# Mutating a minibinder against a CoA-binding protein

The target is a CoA-binding protein from Candidatus Thermoplasmatota, or possibly one domain of it.

Target sequence: MALITQPQQVRRIAREAEVVAVVGMSLNRERSSYNIADRVRGLYRMYYVNPVYAGEEVRGETILSSLREVPEHIDIVDVFRNPRHVAPIMEEAVAVGGDVVWLQPGSESPEVIDAYRDKIDIIAHACLGVVVAGLS

Starting minibinder, 65 residues: MVKAEWAGETVEFPEGDIVNVYRRAKKTGEIVTFIMFASELLPKLKIYAKKYADYYDPVKIEKNN

Here is the predicted structure of the unmutated complex.
């Protein structure tokens, strides 16, 4: 388990993933979380997790209340949350055995990374949508 | 073209390029890589210089492929 910092590893993970669970996505179409999730959804089998909007729909998919409700293995847990709210998400990702947590810009902090890098693989300081745009 | 100063060097990239911004963590010496579009460099380098000055030193920027 590690902080994944090598660009080639980051690109490989984005290329090889099949299942992405987006945590904390805003339903406000003006927010980057909504636009980034929309941009990548054709590449992955997508799950949307947000306790605030649980039971509502986005793009025909029901929003789940937690990662524990995702019915299959998660390759990437894609996080859009204020850093002060990220630790519970990390605990859930570890508990369900997600492969990597991808902390989108704005969600990462040195403290959370240090606390969890020994428990689950972490990508930070990169936007999944930007990395995916660079795959050819 | 986006032109920026980084670690005493001038770097230049087309706006559509994706770039790796390498920093060294002050605490551990570990290289930490930020990945972004070149068009984001100027606003983000300015913000990150203030936000992360106590955590990281600049190393280099290069094309993400």
């Amino acid at each position: 388990m590690a902080l994944i910092t090598q660009p080639q590893q980051v690109r490989r993970i984005a290329r090889e993933a099949e299942v992405v669970a987006v945590v904390g996505m805003s339903l406000n179409r003006e927010r980057s979380s909504y636009n980034i999730a929309d941009r990548v959804r054709g590449l992955y089998r997508m799950y949307y997790v947000n306790p605030v909007y649980a039971g509502e729909e986005v793009r025909g998919e029901t929003i789940l209340s937690s990662l524990r409700e995702v019915p299959e293995h998660i390759d990437i847990v894609d996080v859009f949350r204020n850093p002060r709210h990220v630790a519970p998400i990390m605990e859930e990702a570890v508990a369900v055995g997600g492969d990597v947590v991808w902390l989108q810009p704005g969600s990462e902090s040195p403290e959370v990374i240090d606390a969890y890098r020994d428990k689950i693989d972490i990508i930070a300081h990169a936007c999944l949508g930007v990395v995916v745009a660079g795959l050819s | 073209m986006v032109k920026a100063e980084w670690a005493g060097e001038t770097v230049e990239f087309p706006e559509g390029d994706i770039v790796n911004v390498y920093r060294r963590a002050k605490k551990t010496g570990e290289i930490v890589t930020f990945i972004m579009f070149a068009s984001e460099l100027l606003p983000k380098l300015k913000i990150y210089a203030k936000k992360y000055a106590d955590y990281y030193d600049p190393v280099k920027i290069e094309k993400n492929n």

The site spans target helices and loops. It combines nonpolar residues, including Pro7, Val10, Pro110 and Val130, with His125 and the charged Arg11, Glu108, Glu111 and Arg117. The binder meets it mainly through its fourth strand.

All structures and outcomes here come from computational prediction rather than measurement, and real binding may differ. Each trial mutates the parent sequence, the best binder so far.

## Trial 1

Asp54Gly alters a binder loop residue with no stable target contact. Where this mutation is made, predicted affinity climbs sharply. Gly54 makes no stable contact either, but binder Lys51 gains a salt bridge to target Glu108, and binder Tyr52 settles against target Pro110. Glycine's backbone freedom may let these neighbours approach the target. The variant becomes the parent sequence.

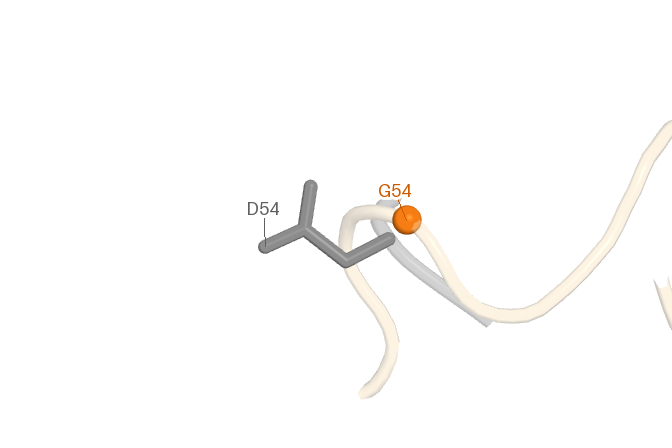
Asp54Gly, old in gray and new in orange, with no target residue (blue in close-ups) near enough to draw. Only one of the repeated predictions is pictured each time, with dashes for its possible hydrogen bonds; the text goes by what most predictions agree on, which may be fewer bonds.

## Trial 2

Tyr55Ile replaces a loop residue that rests on target Pro110 and hydrogen-bonds to target Glu111. Predicted binding is essentially unchanged. Isoleucine only grazes Pro110, and binder Lys51 and Tyr52 lose their bonds to target Glu108, so these polar links appear dispensable here. The parent sequence stays.

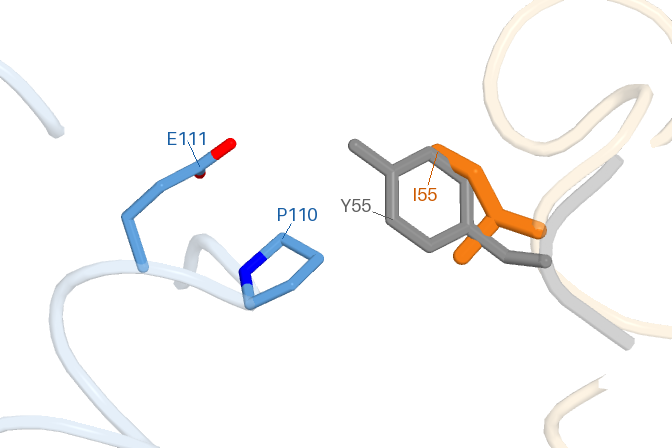
Tyr55Ile beside target Pro110 and Glu111.

## Trial 3

Phe37Tyr adds a hydroxyl to a fourth-strand ring lying against target Val130 and Ala133. Modelled against the target, the variant shows no clear change in affinity. Tyrosine keeps only the Val130 contact, which may suffice in this setting. The mutation is not kept.

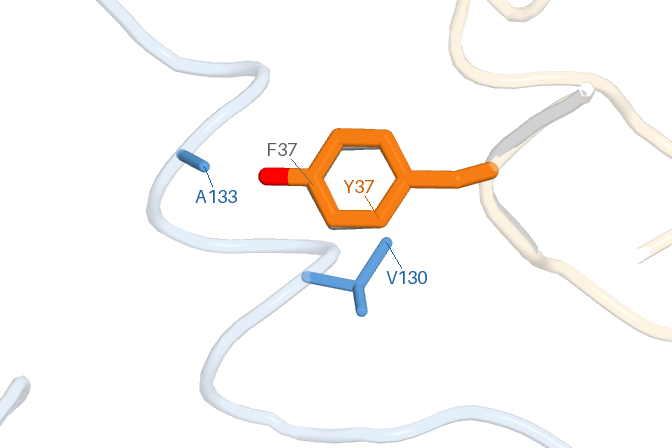
Phe37Tyr with target Val130 and Ala133.

## Trial 4

Tyr52Lys changes a helix residue that hydrogen-bonds to target Glu108 and leans on target Pro110. The variant loses much of its predicted affinity and is discarded. Lys52 finds no lasting partner, while binder Lys51 leaves Glu108 and binder Tyr55 shifts from Pro110 to target His125. A new salt bridge from binder Lys27 to target Asp114 does not compensate. The ring at position 52 probably anchors this region.

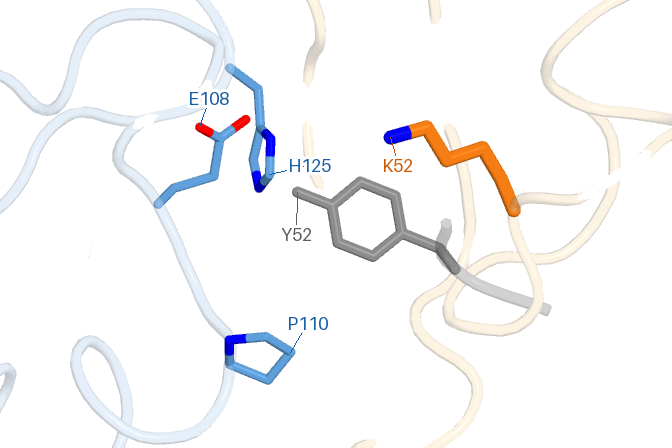
Tyr52Lys with target Glu108, Pro110 and His125.

## Trial 5

Ile35Glu/Lys44Phe alters both strand and helix. Binder Ile35 nestles among target Pro7, Val10, Ala126 and Val131, its backbone hydrogen-bonded to that of target His125; binder Lys44 merely brushes target Pro105. The predicted outcome is a large loss of affinity, and the pair is dropped. The binder cannot be placed reliably. Burying a charge among nonpolar residues is a likely cause, although neither mutation is tested alone.

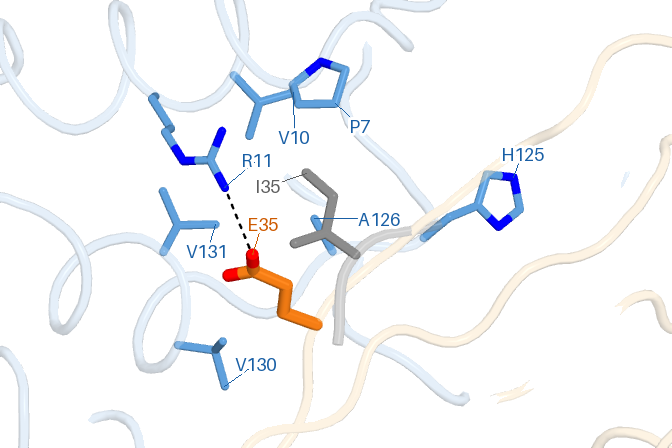
Ile35Glu amid target Pro7, Val10, His125, Ala126 and Val131.

## Trial 6

Glu30Leu/Tyr55Trp replaces a strand residue salt-bridged to target Arg117 and the loop tyrosine contacting target Pro110 and Glu111. The modelled interaction is far weaker than that of the parent sequence, which stays. No dependable binding arrangement emerges. The missing charge, the bulkier ring or both could be responsible.

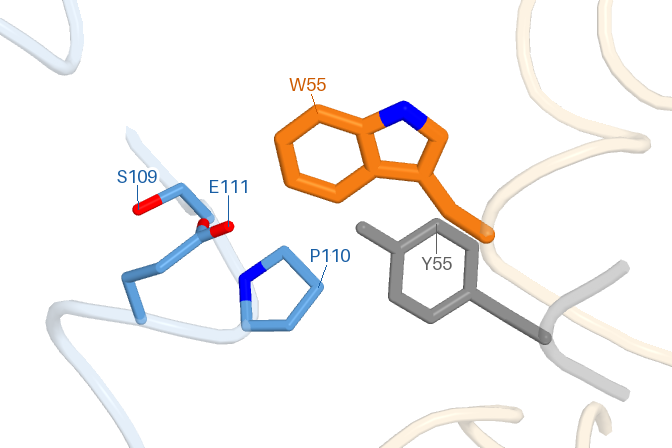
Tyr55Trp near target Ser109, Pro110 and Glu111.

## Trial 7

Asn20Asp puts a charge on a third-strand residue touching target Pro7. With this mutation, predicted affinity falls steeply, and the variant is set aside. Aspartate still touches Pro7, so the contacts do not explain the loss. One possibility is the cost of stripping water from a carboxylate.

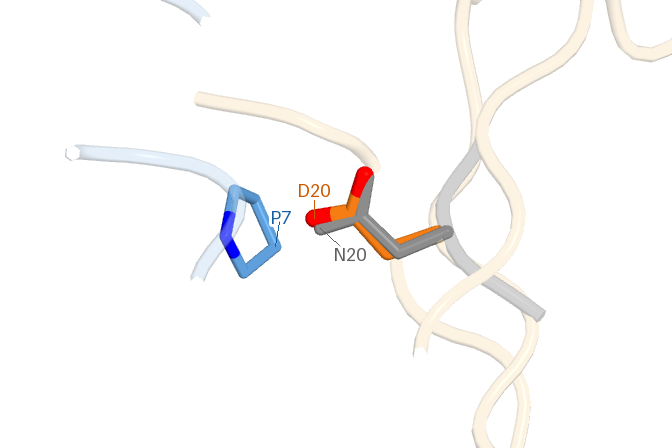
Asn20Asp beside target Pro7.

## Trial 8

Ile31Gln/Phe34Leu changes two fourth-strand residues, the first skimming target Thr5 and the second resting on target His125. Predicted binding is severely impaired, so neither is kept. Yet Leu34 still meets His125, and hydrogen bonds appear between the Gln31 backbone and Thr5, and between binder Lys51 and the target Glu108 backbone. The contacts offer no clear explanation, though leucine may suit histidine less well than a flat ring does.

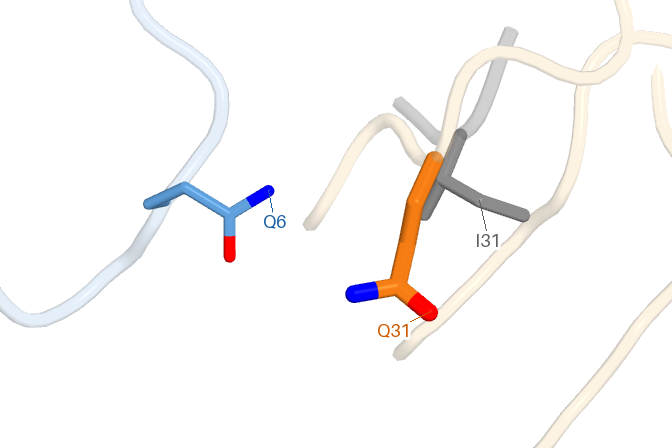
Ile31Gln near target Gln6.

## Trial 9

Tyr48Asp/Tyr52Phe replaces two helix tyrosines. The first lightly touches target Pro105; the second hydrogen-bonds to target Glu108 and lies against target Pro110. Modelled against the target, the variant shows a gain in affinity. Asp48 has no stable contact, and binder Ile18 leaves target Ala133, but Phe52 fits against target Glu108, Pro110 and His125. Losing the hydroxyl may seat the ring better, though either mutation could contribute. Both enter the parent sequence.

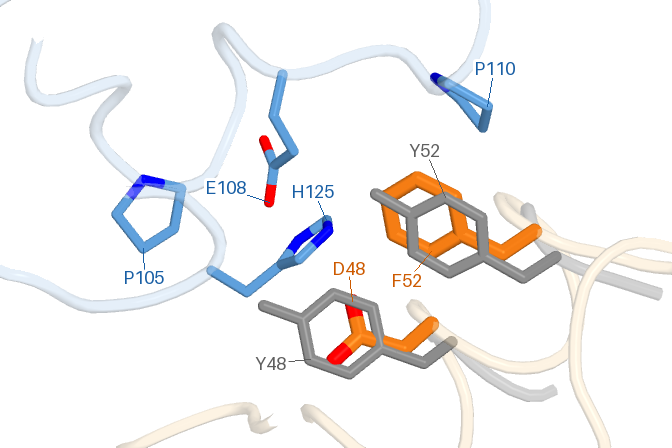
Tyr48Asp/Tyr52Phe with target Pro105, Glu108, Pro110 and His125.

## Trial 10

Leu42Pro/Asn64Gln alters a helix residue without lasting target contact and a loop residue hydrogen-bonded to target Arg11. The variant roughly keeps its predicted affinity. Pro42 stays off the target, glutamine's amide preserves the Arg11 bond, and binder Tyr56 gains a hydrogen bond to target His125 without evident benefit. The parent sequence stands.

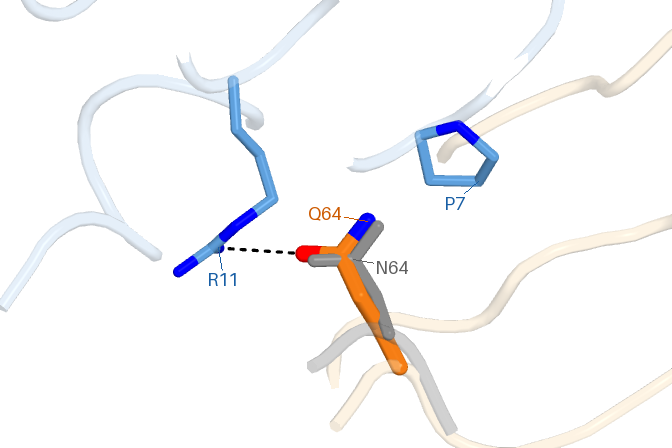
Asn64Gln with target Pro7 and Arg11.

## Trial 11

Phe37Tyr/Leu42Pro changes the ring on target Val130 and Ala133 together with the noncontacting helix leucine. The prediction is a large loss of affinity, and the pair is rejected. The binder docks differently: Tyr37 meets target Ile36, Arg39, Cys127, Gly129 and Val130, hydrogen-bonding to the Gly129 backbone, while Pro42 remains unengaged. Each mutation is tolerated in an earlier trial, so the cause may be their combination, or tyrosine's fit in the newer parent sequence.

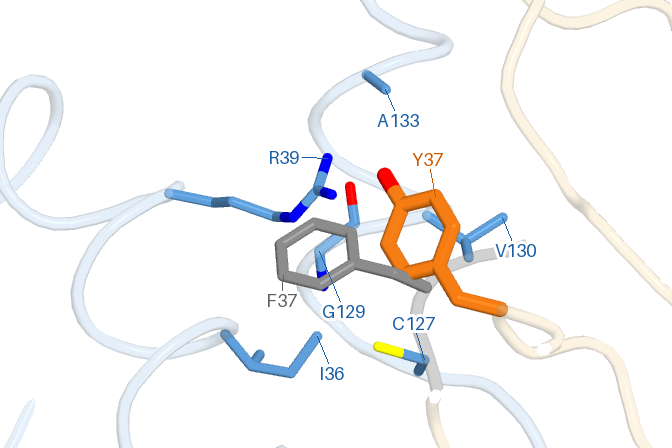
Phe37Tyr, with the old binder overlaid on the new pose, near target Ile36, Arg39, Cys127, Gly129 and Val130.

## Trial 12

Pro43Arg/Asn64Gln replaces a helix proline lacking stable target contact and the asparagine bonded to target Arg11. The modelled interaction is about as strong as that of the parent sequence, which is retained. Arg43 finds no partner, while Gln64 both bonds to and lies along Arg11, apparently adding little.

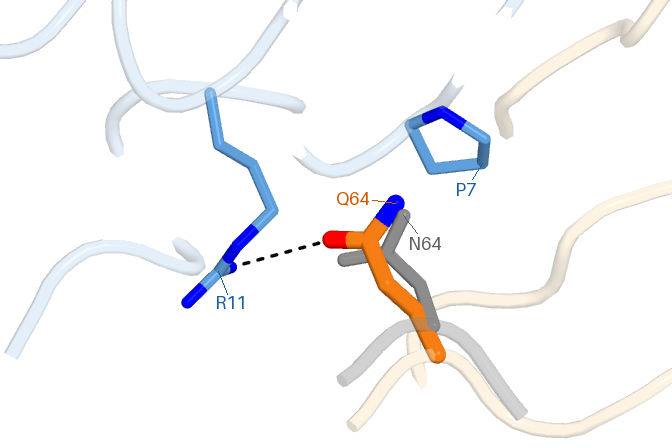
Asn64Gln from Pro43Arg/Asn64Gln, beside target Pro7 and Arg11.

## Trial 13

Asn64Gln alone lengthens the side chain that hydrogen-bonds to target Arg11. Where this mutation is made, predicted affinity is preserved. Glutamine again bonds to and rests against Arg11, suggesting that either amide serves. The parent sequence keeps asparagine.

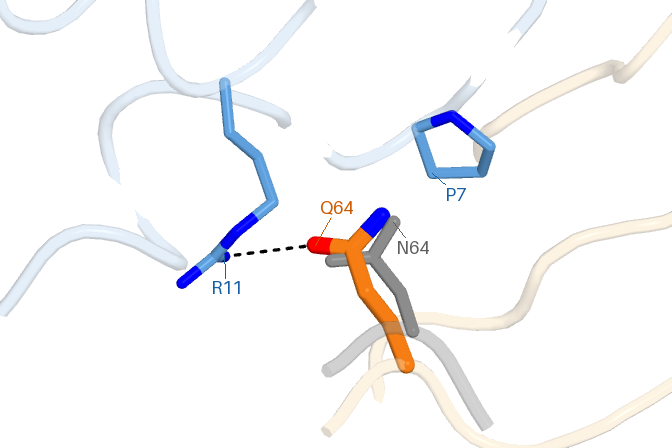
The single mutation Asn64Gln near target Pro7 and Arg11.

## Trial 14

Met36Asp changes a fourth-strand residue that only grazes target Val130. Predicted binding is greatly impaired, and methionine stays. The variant has no reliable placement, which so slight a contact hardly explains. Aspartate is a poor strand former and may disturb the segment carrying binder Ile35 and Phe37.

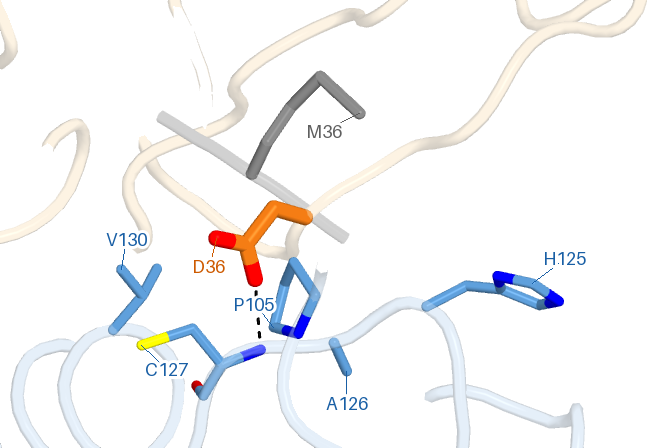
Met36Asp with target Pro105, His125, Ala126, Cys127 and Val130.

## Trial 15

Phe34Met/Phe37Leu removes two strand rings, one on target His125 and the other on target Val130 and Ala133. Modelled against the target, the variant shows a large loss in affinity and is dropped. Met34 retains His125 and Leu37 only Val130. Elsewhere, binder Tyr55 loses its bond to target Glu111, while contacts form with target Leu3, Glu108 and Ser109. Flexible side chains may cover these surfaces less well, though the two effects cannot be separated.

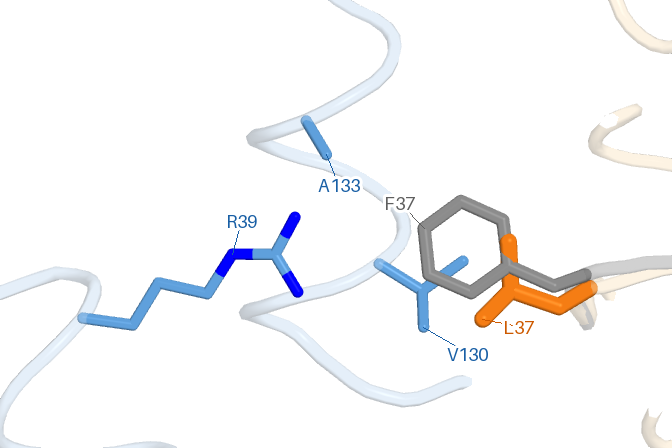
Phe37Leu with target Arg39, Val130 and Ala133.

## Trial 16

Ile35Gln replaces the residue that sits among target Val10, Ala126 and Val131 and pairs backbones with target His125. The variant loses much of its predicted affinity and is not adopted. No trustworthy complex emerges. As glutamine is neutral, this pocket seems to disfavor polarity even without charge, or to need isoleucine's branched shape.

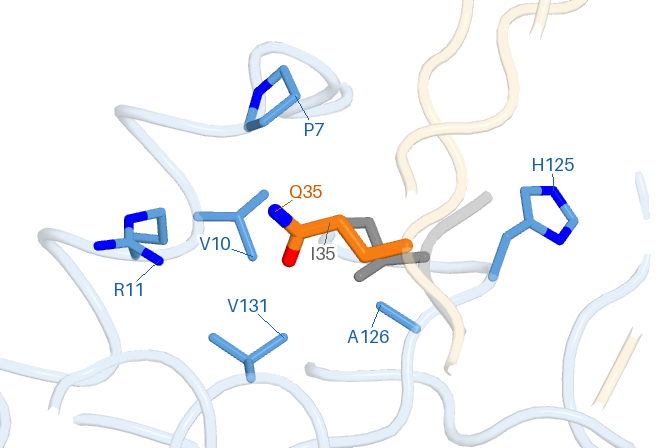
Ile35Gln, overlaid on the earlier design's pose, amid target Val10, His125, Ala126 and Val131.

## What the target wants

The best design, from trial 9, carries Tyr48Asp/Tyr52Phe/Asp54Gly. Its interface is confidently modelled, and its predicted binding is far better than that of the starting design.

Final sequence: MVKAEWAGETVEFPEGDIVNVYRRAKKTGEIVTFIMFASELLPKLKIDAKKFAGYYDPVKIEKNN

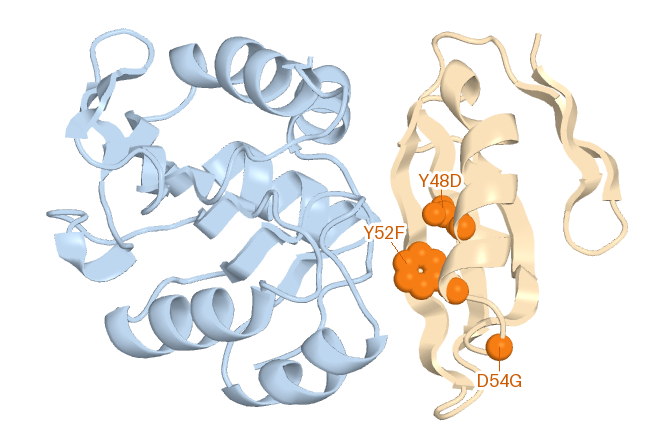
The final complex, with the target pale blue, the binder pale orange and side chains that differ from the start as orange spheres.

The predictions favor a binder strand whose backbone hydrogen-bonds to target Thr5 and His125. On it, nonpolar Ile35 sits among target Val10, Ala126 and Val131, flanked by Phe34 on target His125 and Phe37 on target Val130 and Ala133. They also favor an aromatic ring at binder position 52 against target Pro110, best as phenylalanine alongside Asp48, and glycine at position 54. Binder Glu30, opposite target Arg117, is prudent to keep, although its role is never isolated.

Binder position 64 accepts either amide, and position 55 tolerates isoleucine. The predictions disfavor aspartate at binder positions 20 and 36, polar residues at 35, lysine at 52, removing both strand rings, and pairing Tyr37 with Pro42.